# Nanobody design against a rhodanese-like protein

The target is a rhodanese-like domain-containing protein from Actinomycetota.

Target sequence: MATEVSIDDLADAINHGAYVLDVREQEEYDEAHVPGVVLIPLGELEQRINEVEDGSRVFVICRSGARSLKGADILEANGIDAVSVAGGTMGWIDSGRATE

Starting nanobody, numbered sequentially like the target: QVQLQESGGGLVQAGGSLRLSCAVSGSVSRIYDMDWYRQAPGKQRELVASLFRSGGTYYADSVKGRFTITRDNAKNTVYLQMNSLKPEDTAVYYCHADIRDAGSPYGADAYWGQGTQVTVSS

Predicted complex (target, then binder):
Amino acid sequence: MATEVSIDDLADAINHGAYVLDVREQEEYDEAHVPGVVLIPLGELEQRINEVEDGSRVFVICRSGARSLKGADILEANGIDAVSVAGGTMGWIDSGRATE
Amino acid sequence: QVQLQESGGGLVQAGGSLRLSCAVSGSVSRIYDMDWYRQAPGKQRELVASLFRSGGTYYADSVKGRFTITRDNAKNTVYLQMNSLKPEDTAVYYCHADIRDAGSPYGADAYWGQGTQVTVSS
Repeated sequence: MATEVSIDDLADAINHGAYVLDVREQEEYDEAHVPGVVLIPLGELEQRINEVEDGSRVFVICRSGARSLKGADILEANGIDAVSVAGGTMGWIDSGRATE
Repeated sequence: QVQLQESGGGLVQAGGSLRLSCAVSGSVSRIYDMDWYRQAPGKQRELVASLFRSGGTYYADSVKGRFTITRDNAKNTVYLQMNSLKPEDTAVYYCHADIRDAGSPYGADAYWGQGTQVTVSS
């Protein structure tokens, strides 16, 4: 299972320019998302693996953490260093941070 | 309220087959991923199979070629066909899904079933 990090860890990483991958569906993304995330729905991720930025740690986020664990495992299986954000987009929103 | 209910578990001899079902009920707006997890005593819950909204699937290496996940969209039901069962498949099997219920903001919630026991005797 992929490594999990906290919402606070994500916020720090974003402040340092981290690549954040949102694996939710388009309609979920359209309603609210963490600023600056790249969207690739989980079921498309393996087919679209070459679109993922390589060379630095990828932070994978979904709504609450379940899909992002699967997404991080897929990335790791393809040689991409990835961590899952525990609590997901809901945790981000609940922490009082802005969304787009 | 959205609820997931598993059925189809039981006792089976090694080499046998079972089909698990997971019915989704309640005010469902959209079903995204549907999954089966399992947990053996003293072990962490592990992902067994996923059926993505796109129609793609994932299987854990330990079950590839033996298990098949499918869905009946008309009945909001996901199935796990388990063939060539082994004693190490003994576990409580949990249905899990990312489901958007009516009025849920910001996308789908994660929902879990209560679990169904599968016991494979040698």

Every structure and binding effect described here is a computer prediction, not a measurement.

## Contacts across the three loops

Round 1. The nanobody's CDR3 residue Tyr106 packs against target Ala32, Met90 and Ile93, its backbone hydrogen-bonding to Glu31, while binder Asp109 forms a salt bridge with target Arg63. What do Tyr106→Glu and Asp109→Leu do together?

Result: The variant is predicted to bind more weakly than the incumbent, the starting design, and cannot be placed reliably. Either the charge facing a hydrophobic patch or the missing salt-bridge partner could be responsible.

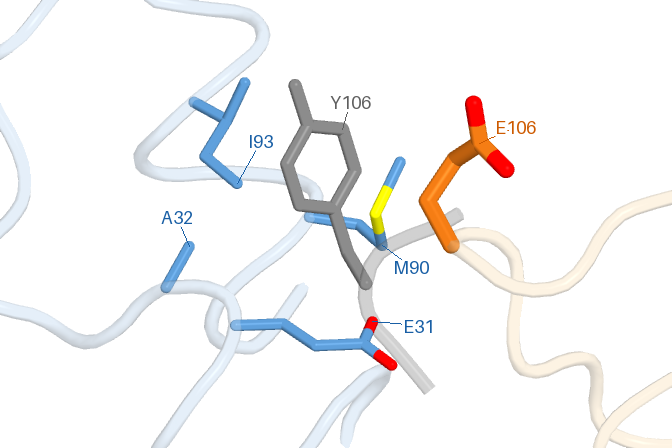
Tyr106→Glu near target Glu31, Ala32, Met90 and Ile93, with the old side chain gray, the new one orange and target residues blue. Each close-up shows one of several predicted models, with close polar atoms joined by dashes; the text goes by what most predictions agree on, which may be fewer bonds.

Round 2. CDR1's Arg30 pairs with target Glu27, and CDR2's Phe52 rests on target Leu42 and Gly43. How does Arg30→Thr with Phe52→Met fare?

Result: Predicted binding is worse, with no trustworthy pose. A positive charge and a flat ring disappear together, so their contributions cannot be separated.

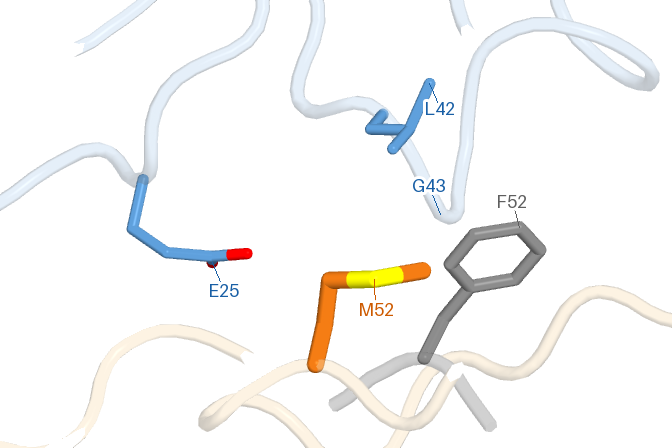
Phe52→Met beside target Glu25, Leu42 and Gly43.

Round 3. What if Asp109→Glu lengthens the binder's acid facing target Arg63?

Result: The mutation is predicted to impair binding, and the pose becomes uncertain. Since the charge is preserved, side-chain geometry probably matters here.

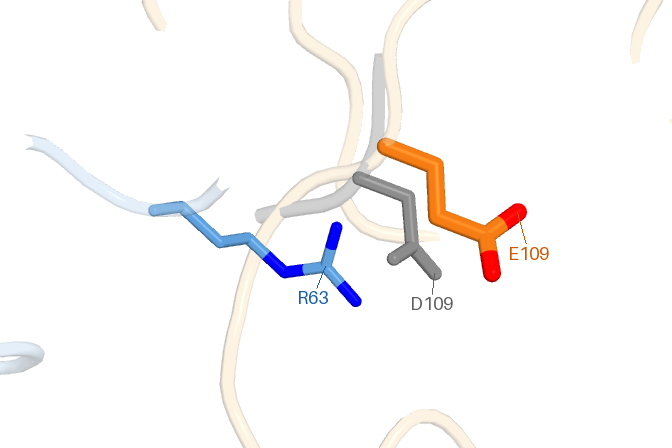
Asp109→Glu with target Arg63.

Round 4. CDR1's Tyr32 lies against target Glu25, Glu27 and Glu28, hydrogen-bonding to Glu27. What follows from Tyr32→His?

Result: This nanobody is predicted to bind worse and finds no clear placement. Histidine may be too short to reproduce tyrosine's packing and hydrogen bond.

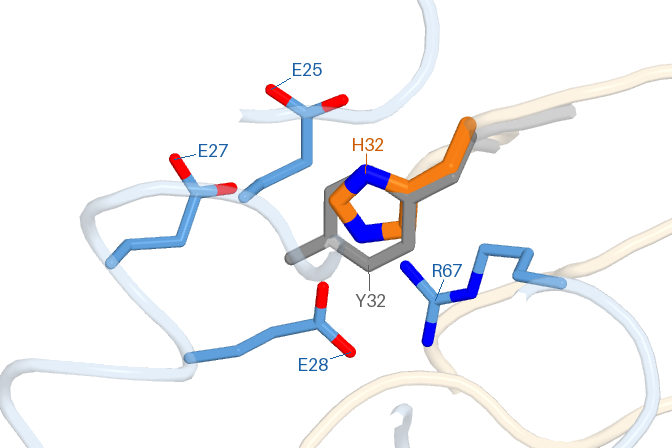
Tyr32→His among target Glu25, Glu27, Glu28 and Arg67.

Round 5. The backbone of CDR3's Pro105 hydrogen-bonds to target Arg63. What does Pro105→Asp change?

Result: Predicted binding is about the same, and the incumbent stays. Asp105 only grazes target Glu31, and binder Gly107 also loses its backbone bond to Arg63. A new hydrogen bond from binder Ser50 to target Lys70 may compensate.

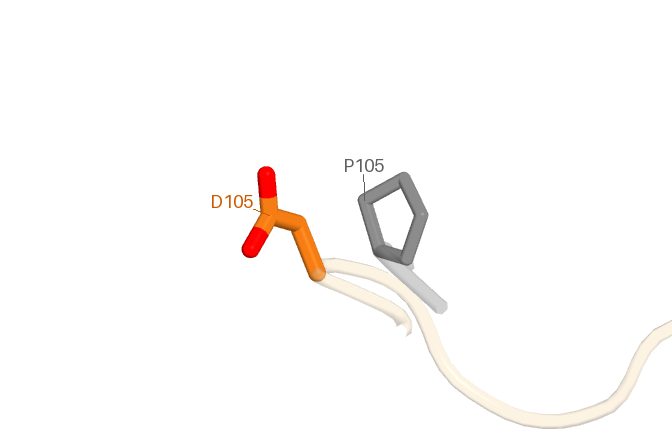
Pro105→Asp, with no target residue close enough to draw.

Round 6. In CDR3, Ala108 makes backbone hydrogen bonds to target Glu28 and Arg63, while Ala110 brushes target Ser64. What about Ala108→Asn with Ala110→Ser?

Result: The pair is predicted to bind about as well as the incumbent and is not kept. The pose shifts, and neither new residue holds a steady contact. Binder Tyr106 leaves target Met90, and binder Arg100 approaches the similarly charged target Arg63. These changes do not explain the level outcome.

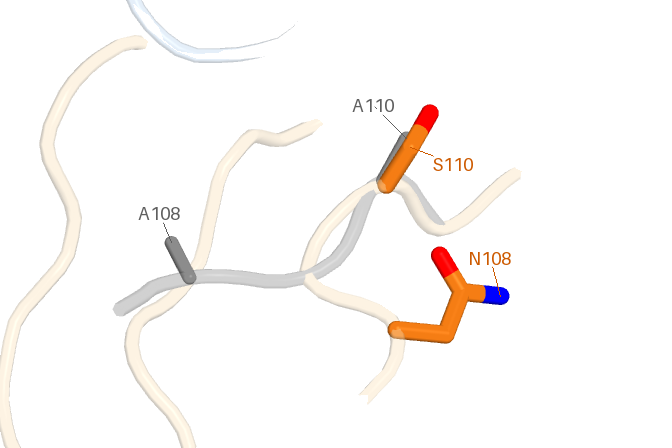
Ala108→Asn and Ala110→Ser, with no target residue near enough to show.

Round 7. CDR1's Asp35 forms a salt bridge with target Lys70, and CDR3's His96 lightly contacts target Ala66. How do Asp35→Glu and His96→Asp affect binding?

Result: They are predicted to impair it, leaving no dependable pose. The longer acid, the added charge or both may fit poorly.

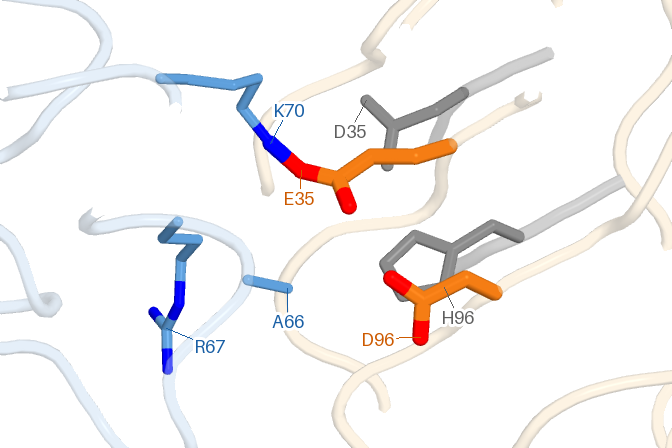
Asp35→Glu and His96→Asp near target Ala66, Arg67 and Lys70.

Round 8. What happens when Tyr32→Asp replaces the binder's ring on target Glu25, Glu27 and Glu28?

Result: The design is predicted to bind more weakly, its placement unresolved. As with histidine, tyrosine's reach is lost, and the neighboring glutamates probably repel the new acid too.

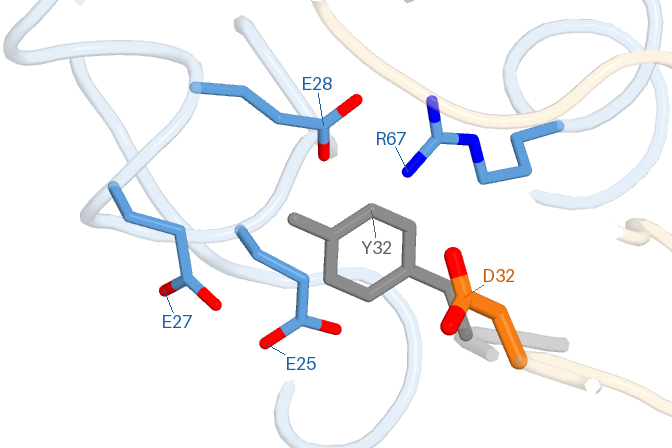
Tyr32→Asp facing target Glu25, Glu27, Glu28 and Arg67.

Round 9. Binder Tyr32 hydrogen-bonds to target Glu27, and binder Asp109 pairs with target Arg63. What comes of Tyr32→Phe with Asp109→Asn?

Result: The variant is predicted to bind worse, without a convincing pose. Shapes are largely preserved, suggesting that the hydroxyl, the charge or both matter.

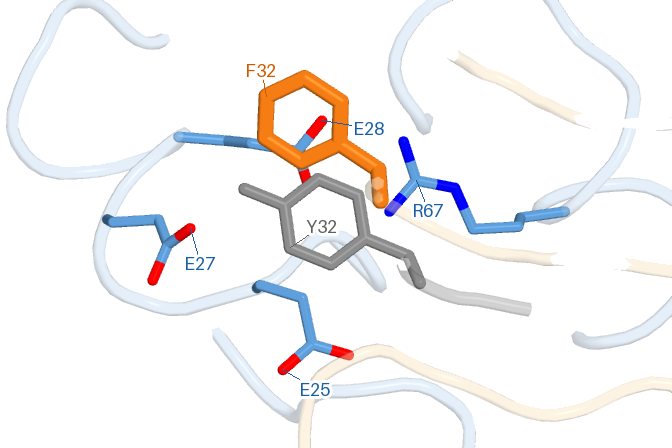
Tyr32→Phe alongside target Glu25, Glu27, Glu28 and Arg67.

Round 10. Binder Asp35 pairs with target Lys70, and binder Ala108 bonds through its backbone to target Glu28 and Arg63. Where do Asp35→Asn and Ala108→Ser lead?

Result: Weaker binding is predicted, and the docking is unreliable. Position 108 accepted asparagine in round 6, which casts suspicion on position 35, though neither mutation is tested alone.

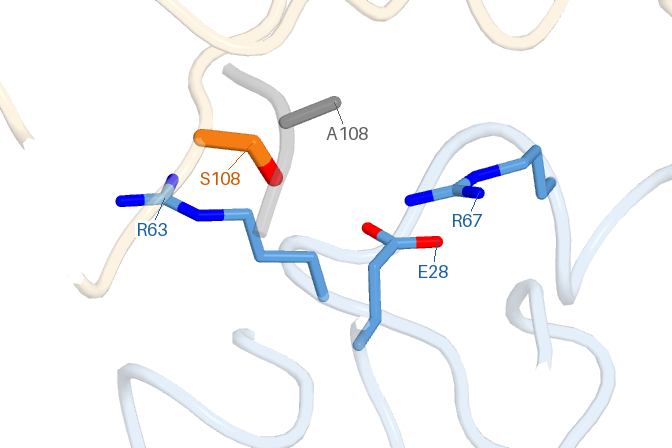
Ala108→Ser near target Glu28, Arg63 and Arg67.

## CDR2 beside target Leu42 and Gly43

Round 11. Binder Phe52 packs against target Leu42 and Gly43. What is the effect of Phe52→Trp?

Result: Tryptophan is predicted to impair binding, and no firm pose emerges. Its larger ring may not fit against the backbone that glycine leaves exposed.

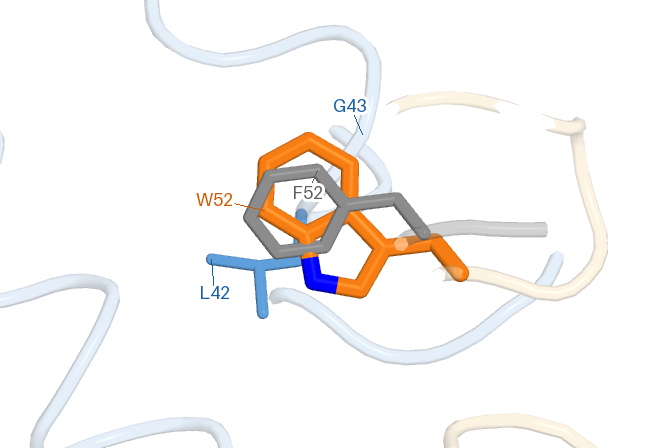
Phe52→Trp next to target Leu42 and Gly43.

Round 12. Binder Ser54 just reaches target Gly43. What does Ser54→Asp do?

Result: The variant is predicted to bind more tightly and becomes the incumbent. Asp54 only skims target Leu42 and Gly43, but the pose shifts, and binder Phe52 gains packing on target Ala66, Arg67 and Lys70. Binder Asp33 and Asp35 lose their salt bridges to Lys70, and Asp33 its packing on Arg67. The benefit probably comes indirectly, through the better-seated phenylalanine.

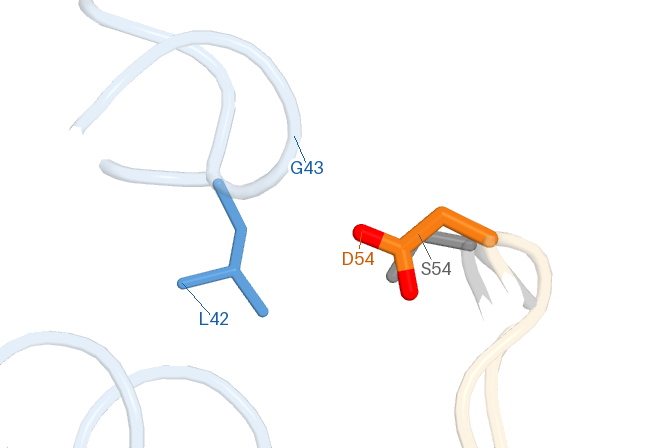
Ser54→Asp beside target Leu42 and Gly43.

## CDR3 and the neighboring contacts

Round 13. Binder Arg100 forms a salt bridge with target Glu31, and binder Tyr106 now rests on target Ala32 and Ile93. How does the incumbent respond to Arg100→Tyr with Tyr106→Thr?

Result: It is predicted to bind much more tightly, and both mutations are carried forward. Tyr100 packs on target Glu27 and hydrogen-bonds to Glu31, while Thr106 lightly touches target Arg24, Thr89, Met90 and Ile93. Binder Asp33 gains a salt bridge to target Arg67 and binder Tyr58 packs on target Asp73, although binder Arg53 loses a salt bridge to target Glu25. Moving the aromatic bulk may help the loop settle, but neither mutation can be credited alone.

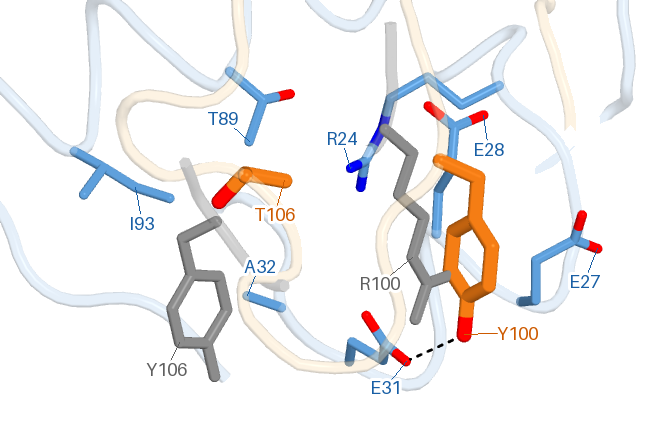
Arg100→Tyr and Tyr106→Thr with target Arg24, Glu27, Glu28, Glu31, Ala32, Thr89 and Ile93.

Round 14. Binder Ser104 has no lasting contact with the target. Does Ser104→Asp make a difference?

Result: The design is predicted to bind far worse. Asp104 makes no steady contact either, yet the pose moves and binder Tyr58 leaves target Asp73. The contacts hardly explain so large a drop; the charge may disturb the loop's shape.

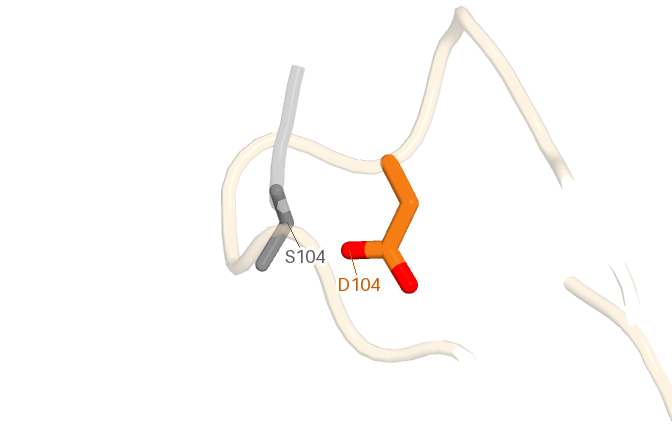
Ser104→Asp, with no target residue within drawing distance.

Round 15. Binder Phe52 packs on target Leu42, Ala66, Arg67 and Lys70. Binder Asp98 lies against target Arg63, forms salt bridges with it and Arg67, and hydrogen-bonds to Ser64. What do Phe52→Leu and Asp98→Gln bring?

Result: The pair is predicted to impair binding severely, and no credible pose remains. Leucine may cover too little of the patch, but glutamine could also contribute.

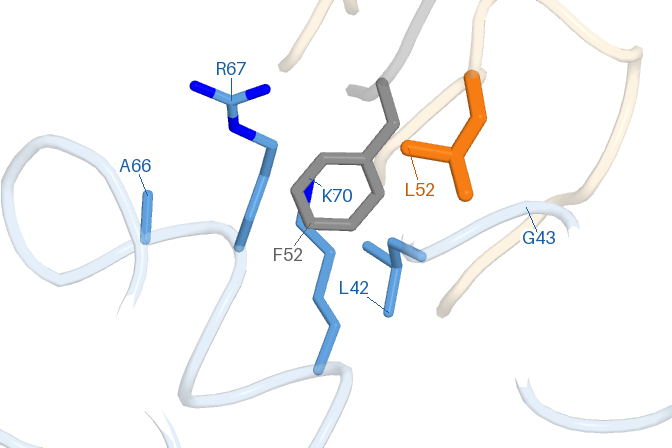
Phe52→Leu amid target Leu42, Gly43, Ala66, Arg67 and Lys70.

Round 16. What if Asp98→Ile alone replaces the binder's acid that engages target Arg63, Ser64 and Arg67?

Result: The mutation is predicted to improve binding and joins the incumbent. Ile98 retains only the packing on target Arg63. Binder Tyr32 gains packing on target Glu27 and binder Asp54 on target Gly43, while binder Tyr58 loses target Asp73. Nonpolar contact may outweigh salt bridges that require shedding water, so the lost charge alone probably does not explain round 15.

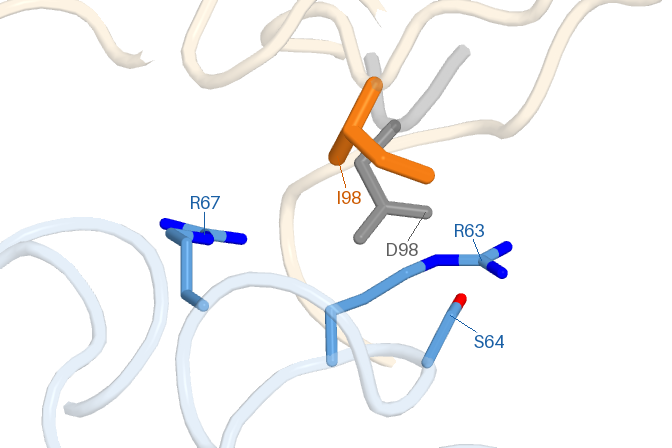
Asp98→Ile near target Arg63, Ser64 and Arg67.

## What the target wants from a binder

The best design carries Ser54→Asp, Asp98→Ile, Arg100→Tyr and Tyr106→Thr. It is predicted to bind far more tightly than the starting nanobody, with a confidently modelled interface.

Final sequence: QVQLQESGGGLVQAGGSLRLSCAVSGSVSRIYDMDWYRQAPGKQRELVASLFRDGGTYYADSVKGRFTITRDNAKNTVYLQMNSLKPEDTAVYYCHAIIYDAGSPTGADAYWGQGTQVTVSS

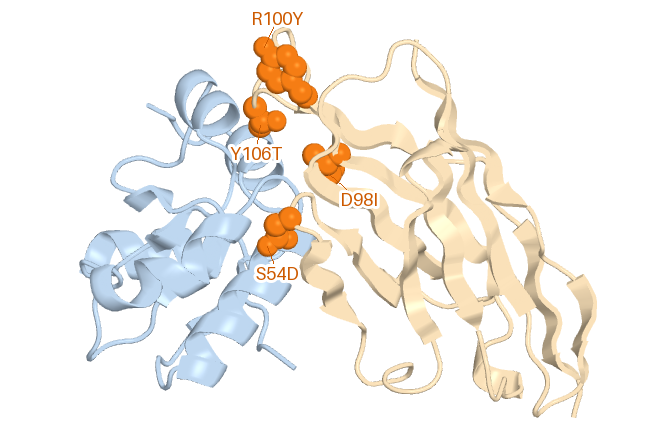
The final complex, with the target pale blue, the binder pale orange and the side chains that differ from the start as orange spheres.

At the target's acidic patch, the predictions favor binder Tyr32 lying across Glu25, Glu27 and Glu28 and hydrogen-bonding to Glu27. Binder Arg30 adds a salt bridge to Glu27, and binder Tyr100 packs against it. Tyr100 is favored together with the small Thr106, which packs on target Thr89 and Met90 and makes a backbone bond to Arg24.

Around target Leu42, Ala66, Arg67 and Lys70, they favor phenylalanine at binder position 52, with aspartate nearby at 54. Binder Asp33 pairs with target Arg67, while target Arg63 takes nonpolar packing from binder Ile98 and a backbone bond from binder Ala108.

The predictions argue against histidine or aspartate at binder position 32, tryptophan at 52, glutamate at 109 and aspartate at 104, though all but the last are tested only in the starting design. They do not favor preserving every salt bridge: each accepted change gives up at least one while gaining packing.